Biochemist: The target is the CRISPR-associated endoribonuclease Cas2 from a Thermoprotei archaeon.

Target sequence: MLYLIIYDITEDKIRYRISQIIMDWGGERIQYSAFKIELEPEELNNLLLKLKTIIGHTRGRITAVPICAKDLEKIITLINNYNLPRKDIIL

Starting nanobody, numbered sequentially along the chain: QVQLVESGGGLVQAGGSLRLSCAASGSISSRNNMGWYRQAPGKQRELVAAIGPRGATDYADSVKGRFTISRDNAKNTVYLQMNSLKPGDTAVYYCNLWRFSPLRREEYWGQGTQVTVSS

Predicted structure:
Amino acid sequence: MLYLIIYDITEDKIRYRISQIIMDWGGERIQYSAFKIELEPEELNNLLLKLKTIIGHTRGRITAVPICAKDLEKIITLINNYNLPRKDIIL
Amino acid sequence: QVQLVESGGGLVQAGGSLRLSCAASGSISSRNNMGWYRQAPGKQRELVAAIGPRGATDYADSVKGRFTISRDNAKNTVYLQMNSLKPGDTAVYYCNLWRFSPLRREEYWGQGTQVTVSS
Repeated sequence: MLYLIIYDITEDKIRYRISQIIMDWGGERIQYSAFKIELEPEELNNLLLKLKTIIGHTRGRITAVPICAKDLEKIITLINNYNLPRKDIIL
Repeated sequence: QVQLVESGGGLVQAGGSLRLSCAASGSISSRNNMGWYRQAPGKQRELVAAIGPRGATDYADSVKGRFTISRDNAKNTVYLQMNSLKPGDTAVYYCNLWRFSPLRREEYWGQGTQVTVSS
């Protein structure tokens, strides 16, 4: 199943670790704090379990939205003077 | 409704071991996560270890390699084996059961069990 993972994490080191973990699990970045990922529902639960441990008591929020491949292709993006970071550079 | 009952806390000397248990009863989902949190006086409650419904585990850095979480789904029970205990592990340990939910909290807590590690 395809998911959009969207997060808002205030502490930079924690935000960096979260992005690295999502990428390690096969996530593809679509915005600074948003990824798409293909996971079975149990795999998503395991990913969230790991992210919960990393967050600790840091203020933040992570949302996973299930989306079918057809609707994913219909996503509309406005880009204005913006480049995604390279895989090895974290924001 | 879900009820959680912890056991196995107590006083132990540094370097010792304890095994905590938490039995869950009531309307328990097959998709629940279980975990252990701890809270020392004057500190925030922190996640120590978590285990998914099919046995995936994760640990706080401070306890990794010393603590082991496990679960028995037939008994709806989660365990925390705590080895090489340090005075810094002294806290009230709380059992937690939850499901990730975007719109509603599906989370339950036990009353806690005291773990005291003397030097």

All structures and effects of mutations here are computed, and none is measured in an experiment.

What does R54Y/W98Q do to the nanobody?

Structural biologist: The pair is expected to hurt. In the parent, Arg54 in CDR2 rests against the target's Glu42, and Trp98 in CDR3 against its Leu49 and Lys52. The mutant cannot be placed reliably, so its contacts are unknown. Losing a broad aromatic surface at 98 may matter, but either mutation could be responsible.

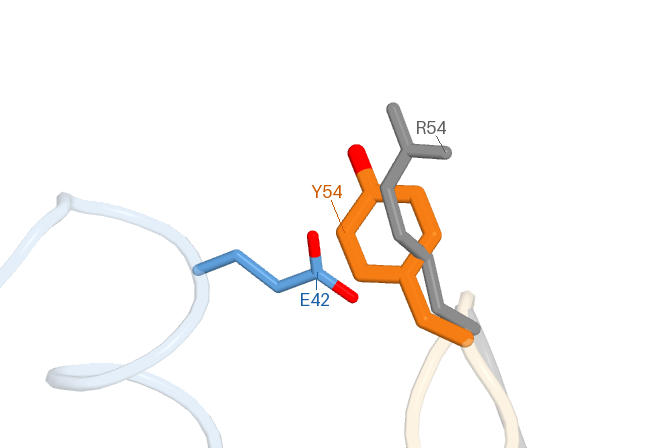
R54Y is overlaid on the parent's pose near target Glu42, with the old side chain gray, the new one orange and the target blue. Throughout, dashed lines are the polar contacts of just the one model drawn; the description keeps to bonds found in a majority of the models.

Biochemist: What about I51R, in CDR2?

Structural biologist: That design is inferior by the score. The binder's Ile51 only grazes target Leu49, and with arginine no dependable binding mode emerges. There is little direct contact to lose, so perhaps the charge disturbs the nanobody's own packing.

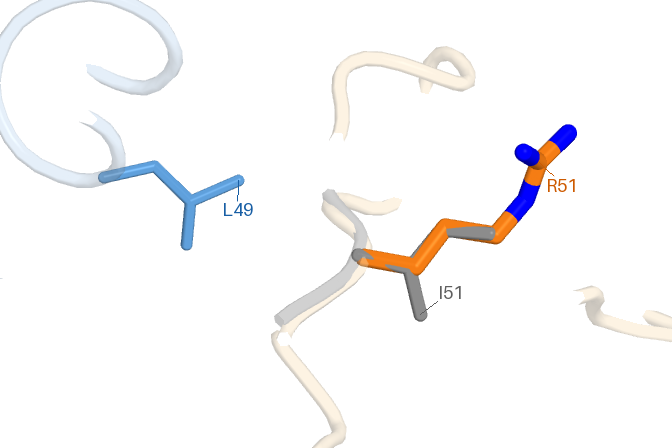
I51R is superimposed on the parent's pose beside target Leu49.

Biochemist: And I51W/A56T, both in CDR2?

Structural biologist: Together they are predicted to be deleterious. The parent's Ile51 brushes target Leu49, while its Ala56 sits against target Asn46. Both replacements add bulk, but the mutant's position is too uncertain to show whether either one crowds the interface.

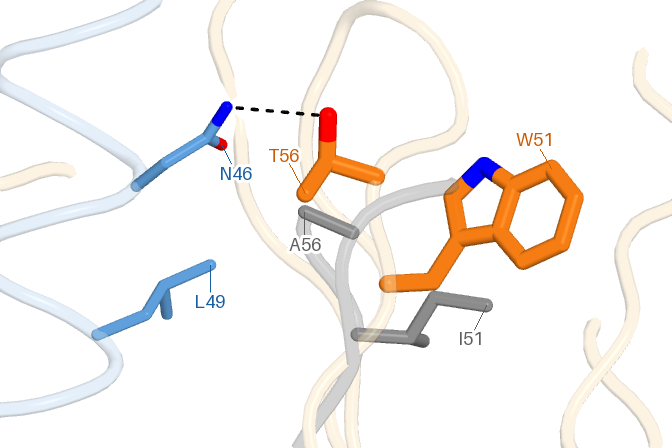
I51W/A56T is shown with target Asn46 and Leu49.

Biochemist: How does N33Q/D58Y fare?

Structural biologist: By the score, it is inferior to the parent. Asn33 in CDR1 hydrogen-bonds to target Asn45 and lies against Leu49. Asp58 in CDR2 forms a salt bridge with target Lys50 and a hydrogen bond with Thr53. Glutamine moves the amide outward and tyrosine removes the charge, so both polar sites may suffer, though there is no trustworthy mutant complex to inspect.

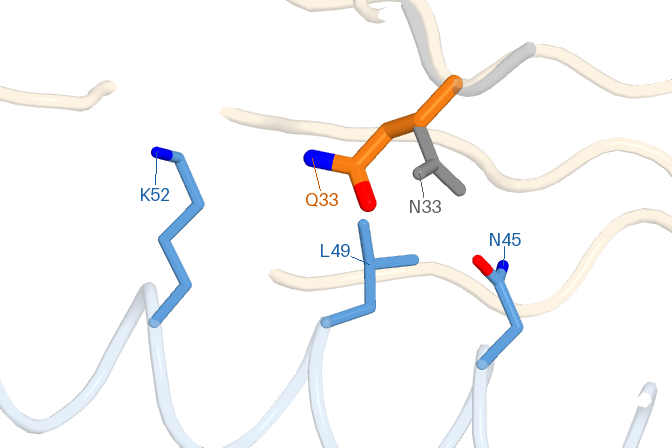
N33Q is laid onto the parent's pose with target Asn45, Leu49 and Lys52.

Biochemist: What happens with R104Y, in CDR3?

Structural biologist: It is predicted to be neutral. Neither arginine nor tyrosine keeps a consistent contact with the target there, which fits the lack of effect. The starting design remains the parent.

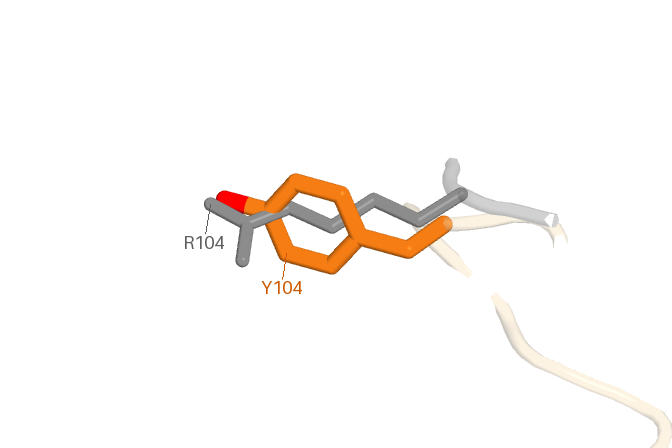
R104Y is shown with no target residue near enough to draw.

Biochemist: What does N33H do by itself?

Structural biologist: Histidine is expected to hurt. It replaces the binder amide that bonds to target Asn45 beside Leu49, and the nanobody no longer docks convincingly. Histidine can form hydrogen bonds too, so I infer that asparagine's particular size and geometry matter.

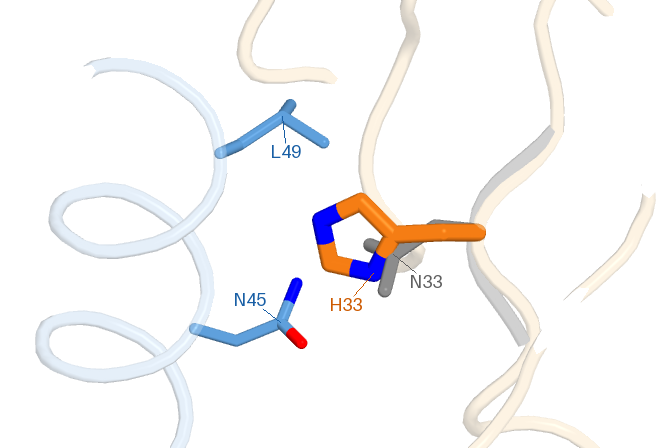
N33H is overlaid on the parent's pose next to target Asn45 and Leu49.

Biochemist: How about A56F/D58G, in CDR2?

Structural biologist: This design is far superior by the score and becomes the parent. Where Ala56 meets only target Asn46, Phe56 reaches Trp25, Asn46, Leu49 and Lys50. An indole, a leucine and a lysine's hydrocarbon stem make a plausible seat for a phenyl ring on this helical surface.

Gly58 gives up the salt bridge and hydrogen bond and only skims target Leu49 and Thr53, while the binder's Trp98 loses contact with Leu49. The new packing may outweigh those losses, or glycine may allow a closer approach. This comparison cannot separate the two.

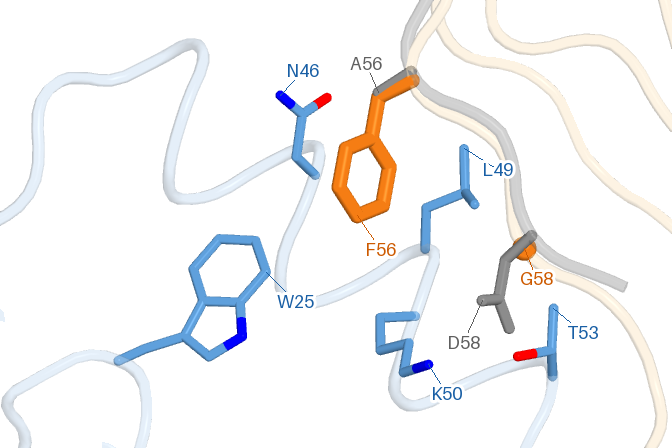
A56F/D58G is shown among target Trp25, Asn46, Leu49, Lys50 and Thr53.

Biochemist: On that parent, what does F56G do?

Structural biologist: It is predicted to be deleterious. The ring's packing disappears, leaving Gly56 in faint contact with target Asn46 and Leu49. The binder's Trp98 regains its contact with Leu49, but its Ala50 loses one. As a single mutation, this indicates that the phenylalanine itself contributes.

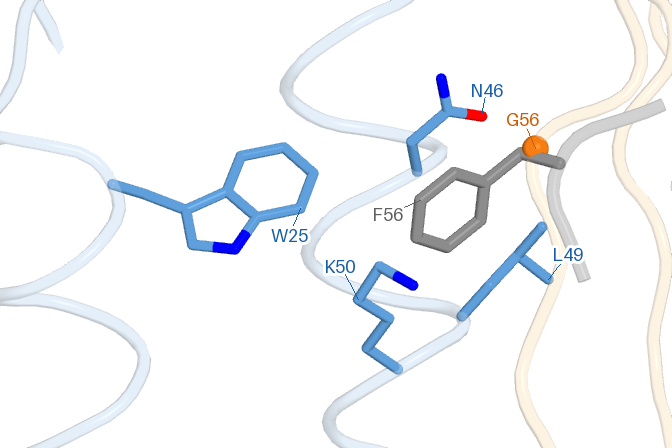
F56G is shown with target Trp25, Asn46, Leu49 and Lys50.

Biochemist: What is the prediction for T57V/F100N?

Structural biologist: It is expected to hurt. Position 57 in CDR2 hardly touches target Leu49 with either side chain. Phe100 in CDR3, however, lies across target Asn45, Leu48 and Leu49, whereas Asn100 only brushes Asn45 and Leu48. Lost hydrophobic cover over the leucines is the likelier cause, although the mutations come together.

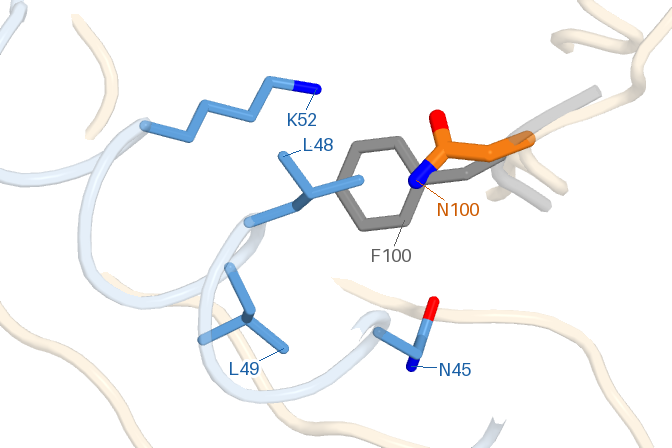
F100N appears beside target Asn45, Leu48, Leu49 and Lys52.

Biochemist: And F56L?

Structural biologist: Leucine is far inferior by the score. The parent's ring spans target Trp25, Asn46, Leu49 and Lys50, while the mutant finds no convincing placement. Hydrophobicity alone seems insufficient, perhaps because a branched side chain cannot reproduce a flat aromatic face.

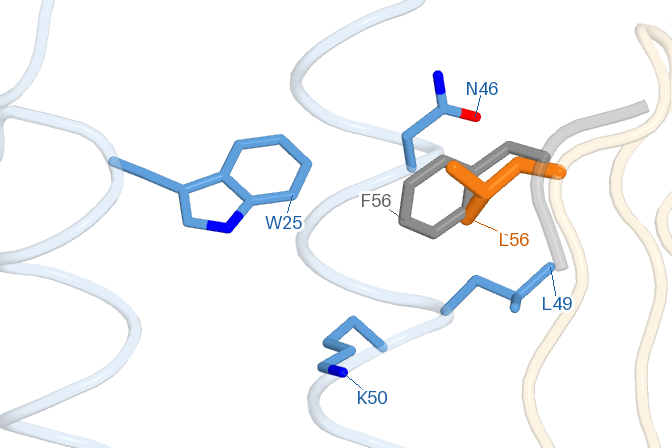
F56L is drawn with target Trp25, Asn46, Leu49 and Lys50.

Biochemist: What about F56S?

Structural biologist: That mutation is predicted to be strongly deleterious, and the binding geometry is again uncertain. A small hydroxyl group seems a poor substitute for the ring against target Trp25 and Leu49. The contacts do not explain why serine and leucine both cost more than glycine.

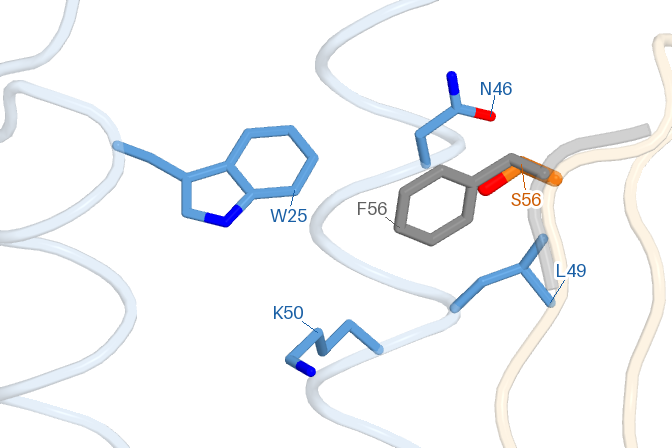
Target Trp25, Asn46, Leu49 and Lys50 are shown with F56S.

Biochemist: How does Y59F/F100P compare with the parent?

Structural biologist: It is expected to hurt a great deal. Tyr59 in CDR2 has only a glancing contact with target Thr53, whereas the binder's Phe100 covers Asn45, Leu48 and Leu49. Proline removes that aromatic surface and could reshape CDR3. With two mutations and no reliable complex, that remains an inference.

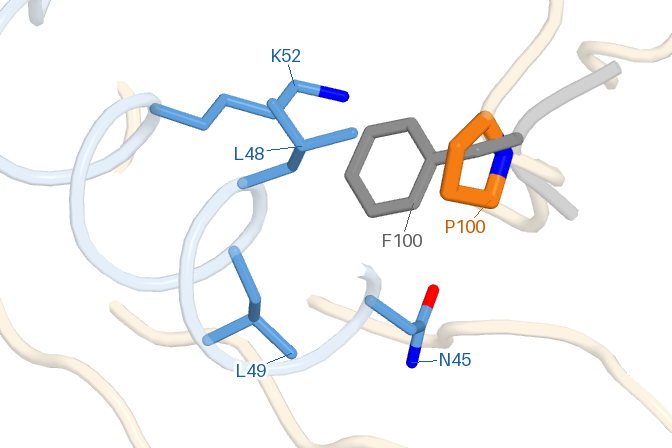
F100P is shown near target Asn45, Leu48, Leu49 and Lys52.

Biochemist: And A50Y/F100I?

Structural biologist: By the score, this design is far inferior. Ala50 in CDR2 and Phe100 in CDR3 both lean on target Leu49, and the mutant has no well-defined position. Tyrosine might overfill the alanine's space, isoleucine might fail to replace the ring, or both.

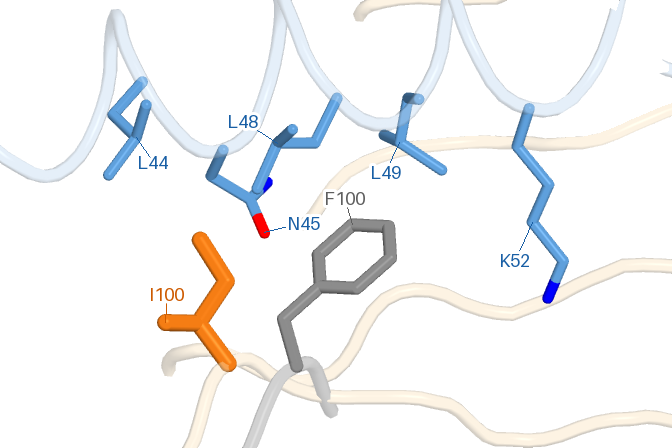
F100I appears with target Leu44, Asn45, Leu48, Leu49 and Lys52.

Biochemist: What comes of F56V/Y59R?

Structural biologist: The combination is predicted to be highly deleterious. Val56 keeps target Asn46 but loses the packing on Trp25, Leu49 and Lys50. Arg59, like tyrosine, scarcely reaches target Thr53. The backbone of binder Thr57 gains a hydrogen bond to Lys50, and binder Lys64 no longer sits near that like charge. Both changes look favorable, yet apparently cannot make up for the missing ring.

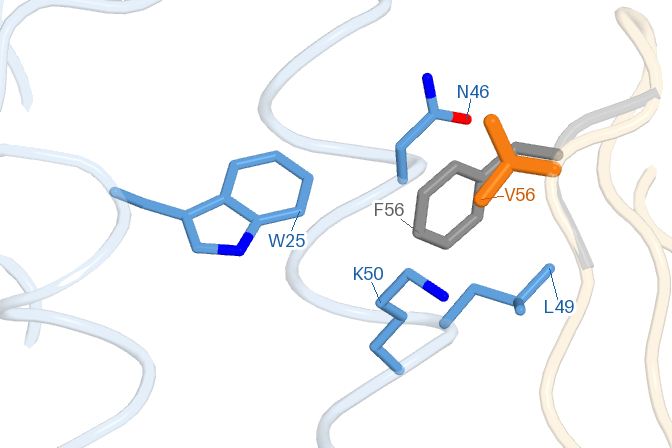
F56V is shown beside target Trp25, Asn46, Leu49 and Lys50.

Biochemist: Back in CDR1, what does N33Y do?

Structural biologist: Tyrosine is expected to hurt badly. The parent's Asn33 hydrogen-bonds to target Asn45, and the mutant cannot be docked with confidence. Glutamine, histidine and tyrosine are all larger than asparagine, which suggests that this position suits a compact polar group.

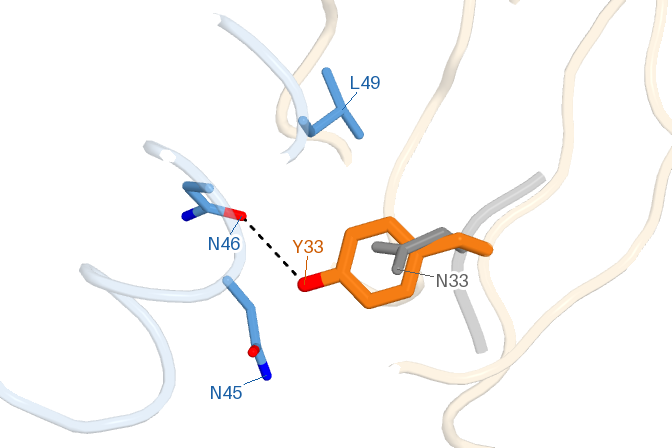
N33Y is drawn with target Asn45, Asn46 and Leu49.

Biochemist: What about R54P/N96W?

Structural biologist: That design is far inferior by the score. In this parent, Arg54 forms a salt bridge with target Glu42, while Asn96 in CDR3 has no lasting target contact. Proline removes the charge and constrains CDR2, and tryptophan might crowd the base of CDR3. The mutant's placement is unresolved, and neither mutation can be singled out.

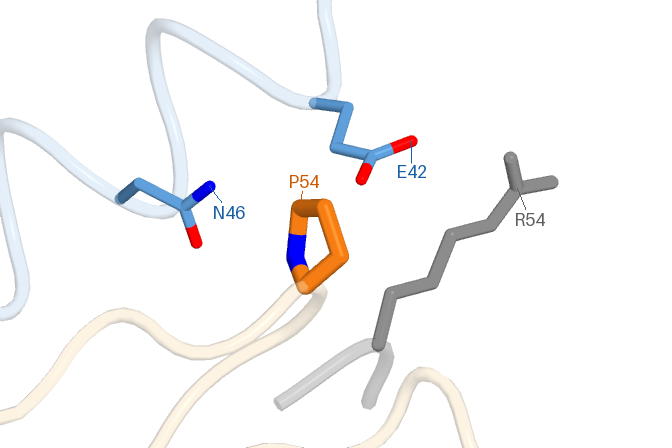
R54P is shown near target Glu42 and Asn46.

Biochemist: How does G52A, in CDR2, fare?

Structural biologist: It is predicted to be beneficial and is carried into the new parent. Gly52 lightly touches target Asn45 and Leu49, and Ala52 adds an equally light touch on Asn46. The methyl group may fill a small gap or steady the loop, though such faint contacts do not settle the reason.

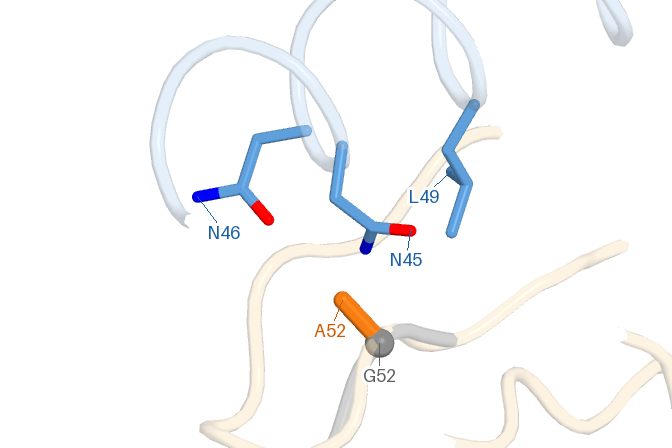
G52A appears alongside target Asn45, Asn46 and Leu49.

Biochemist: And W98F/R105I, in CDR3?

Structural biologist: The pair is expected to help, and this design becomes the parent. Phe98 lies against target Lys52 just as tryptophan does. Arg105 has no consistent target contact, whereas Ile105 just reaches Lys52. A smaller ring may fit better, or removing a positive charge near the lysine may help, but neither mutation is assessed alone.

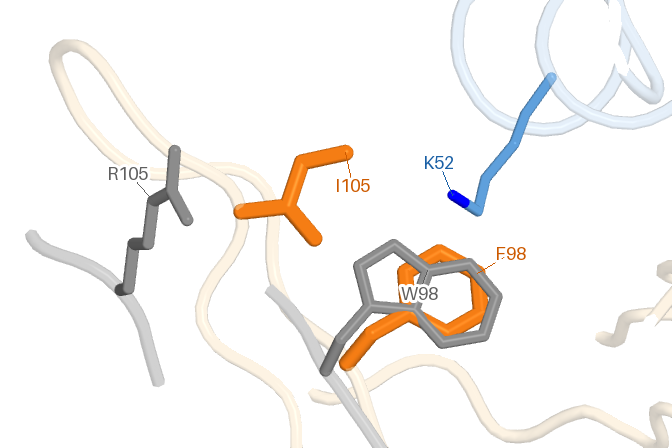
W98F/R105I is shown with target Lys52.

Biochemist: What does R54Y/F56G do?

Structural biologist: It is predicted to be deleterious, so the parent stays. Tyr54 still rests on target Glu42 but cannot form arginine's salt bridge. Gly56 trades the ring's broad packing for marginal contact with target Asn46 and Leu49. F56G alone is already unfavorable in an earlier parent, so the share due to R54Y is unclear.

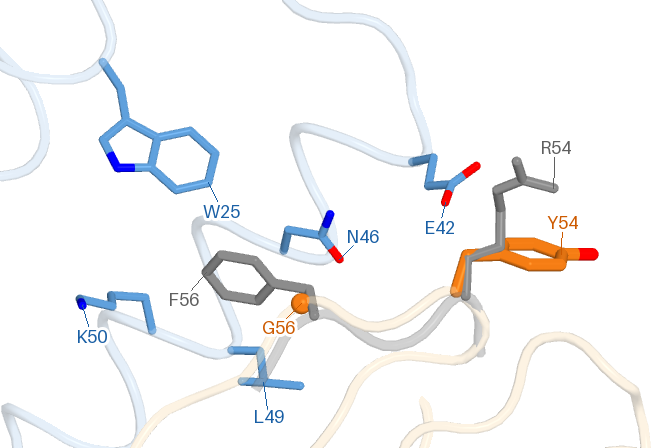
R54Y/F56G is drawn with target Trp25, Glu42, Asn46, Leu49 and Lys50.

Biochemist: Which design is best overall?

Structural biologist: The one carrying G52A/A56F/D58G/W98F/R105I. It is far superior to the start by the score, and its interface is predicted with moderate confidence.

Its sequence is: QVQLVESGGGLVQAGGSLRLSCAASGSISSRNNMGWYRQAPGKQRELVAAIAPRGFTGYADSVKGRFTISRDNAKNTVYLQMNSLKPGDTAVYYCNLFRFSPLRIEEYWGQGTQVTVSS

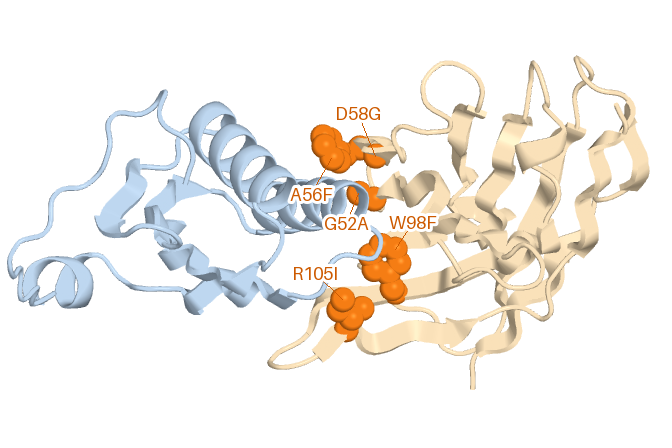
The whole final complex is shown with the target pale blue, the binder pale orange and the side chains that differ from the start as orange spheres.

Biochemist: So what does this target want from a binder?

Structural biologist: The predictions favor aromatic cover over the helical surface around target Leu49. The clearest case is the binder's Phe56, which also meets Trp25, Asn46 and Lys50. Its Phe100 covers target Asn45, Leu48, Leu49 and Lys52, and its Phe98 adds a ring against Lys52, though the evidence for those two comes from paired mutations. Small side chains, the binder's Ala50 and Ala52, fit alongside.

Around that patch, the predictions favor a compact amide at binder position 33 for target Asn45, and probably arginine at 54 for Glu42. The framework also takes part in the model, though these positions are never varied: Tyr37 hydrogen-bonds to target Lys52, Leu47 lies against Lys52 and Thr53, Gln44 meets His57, and Asp61 pairs with Arg17. Binder Lys64 remains near the like charges of target Arg17 and Lys50, a possible liability.

For predicted binding, avoid small or aliphatic replacements at 56 and larger residues at 33, and be wary of losing the ring at 100, adding bulk at 50 or 51, or putting proline in the contact loops. Not every salt bridge needs saving, since the best design does without the one from the binder's Asp58.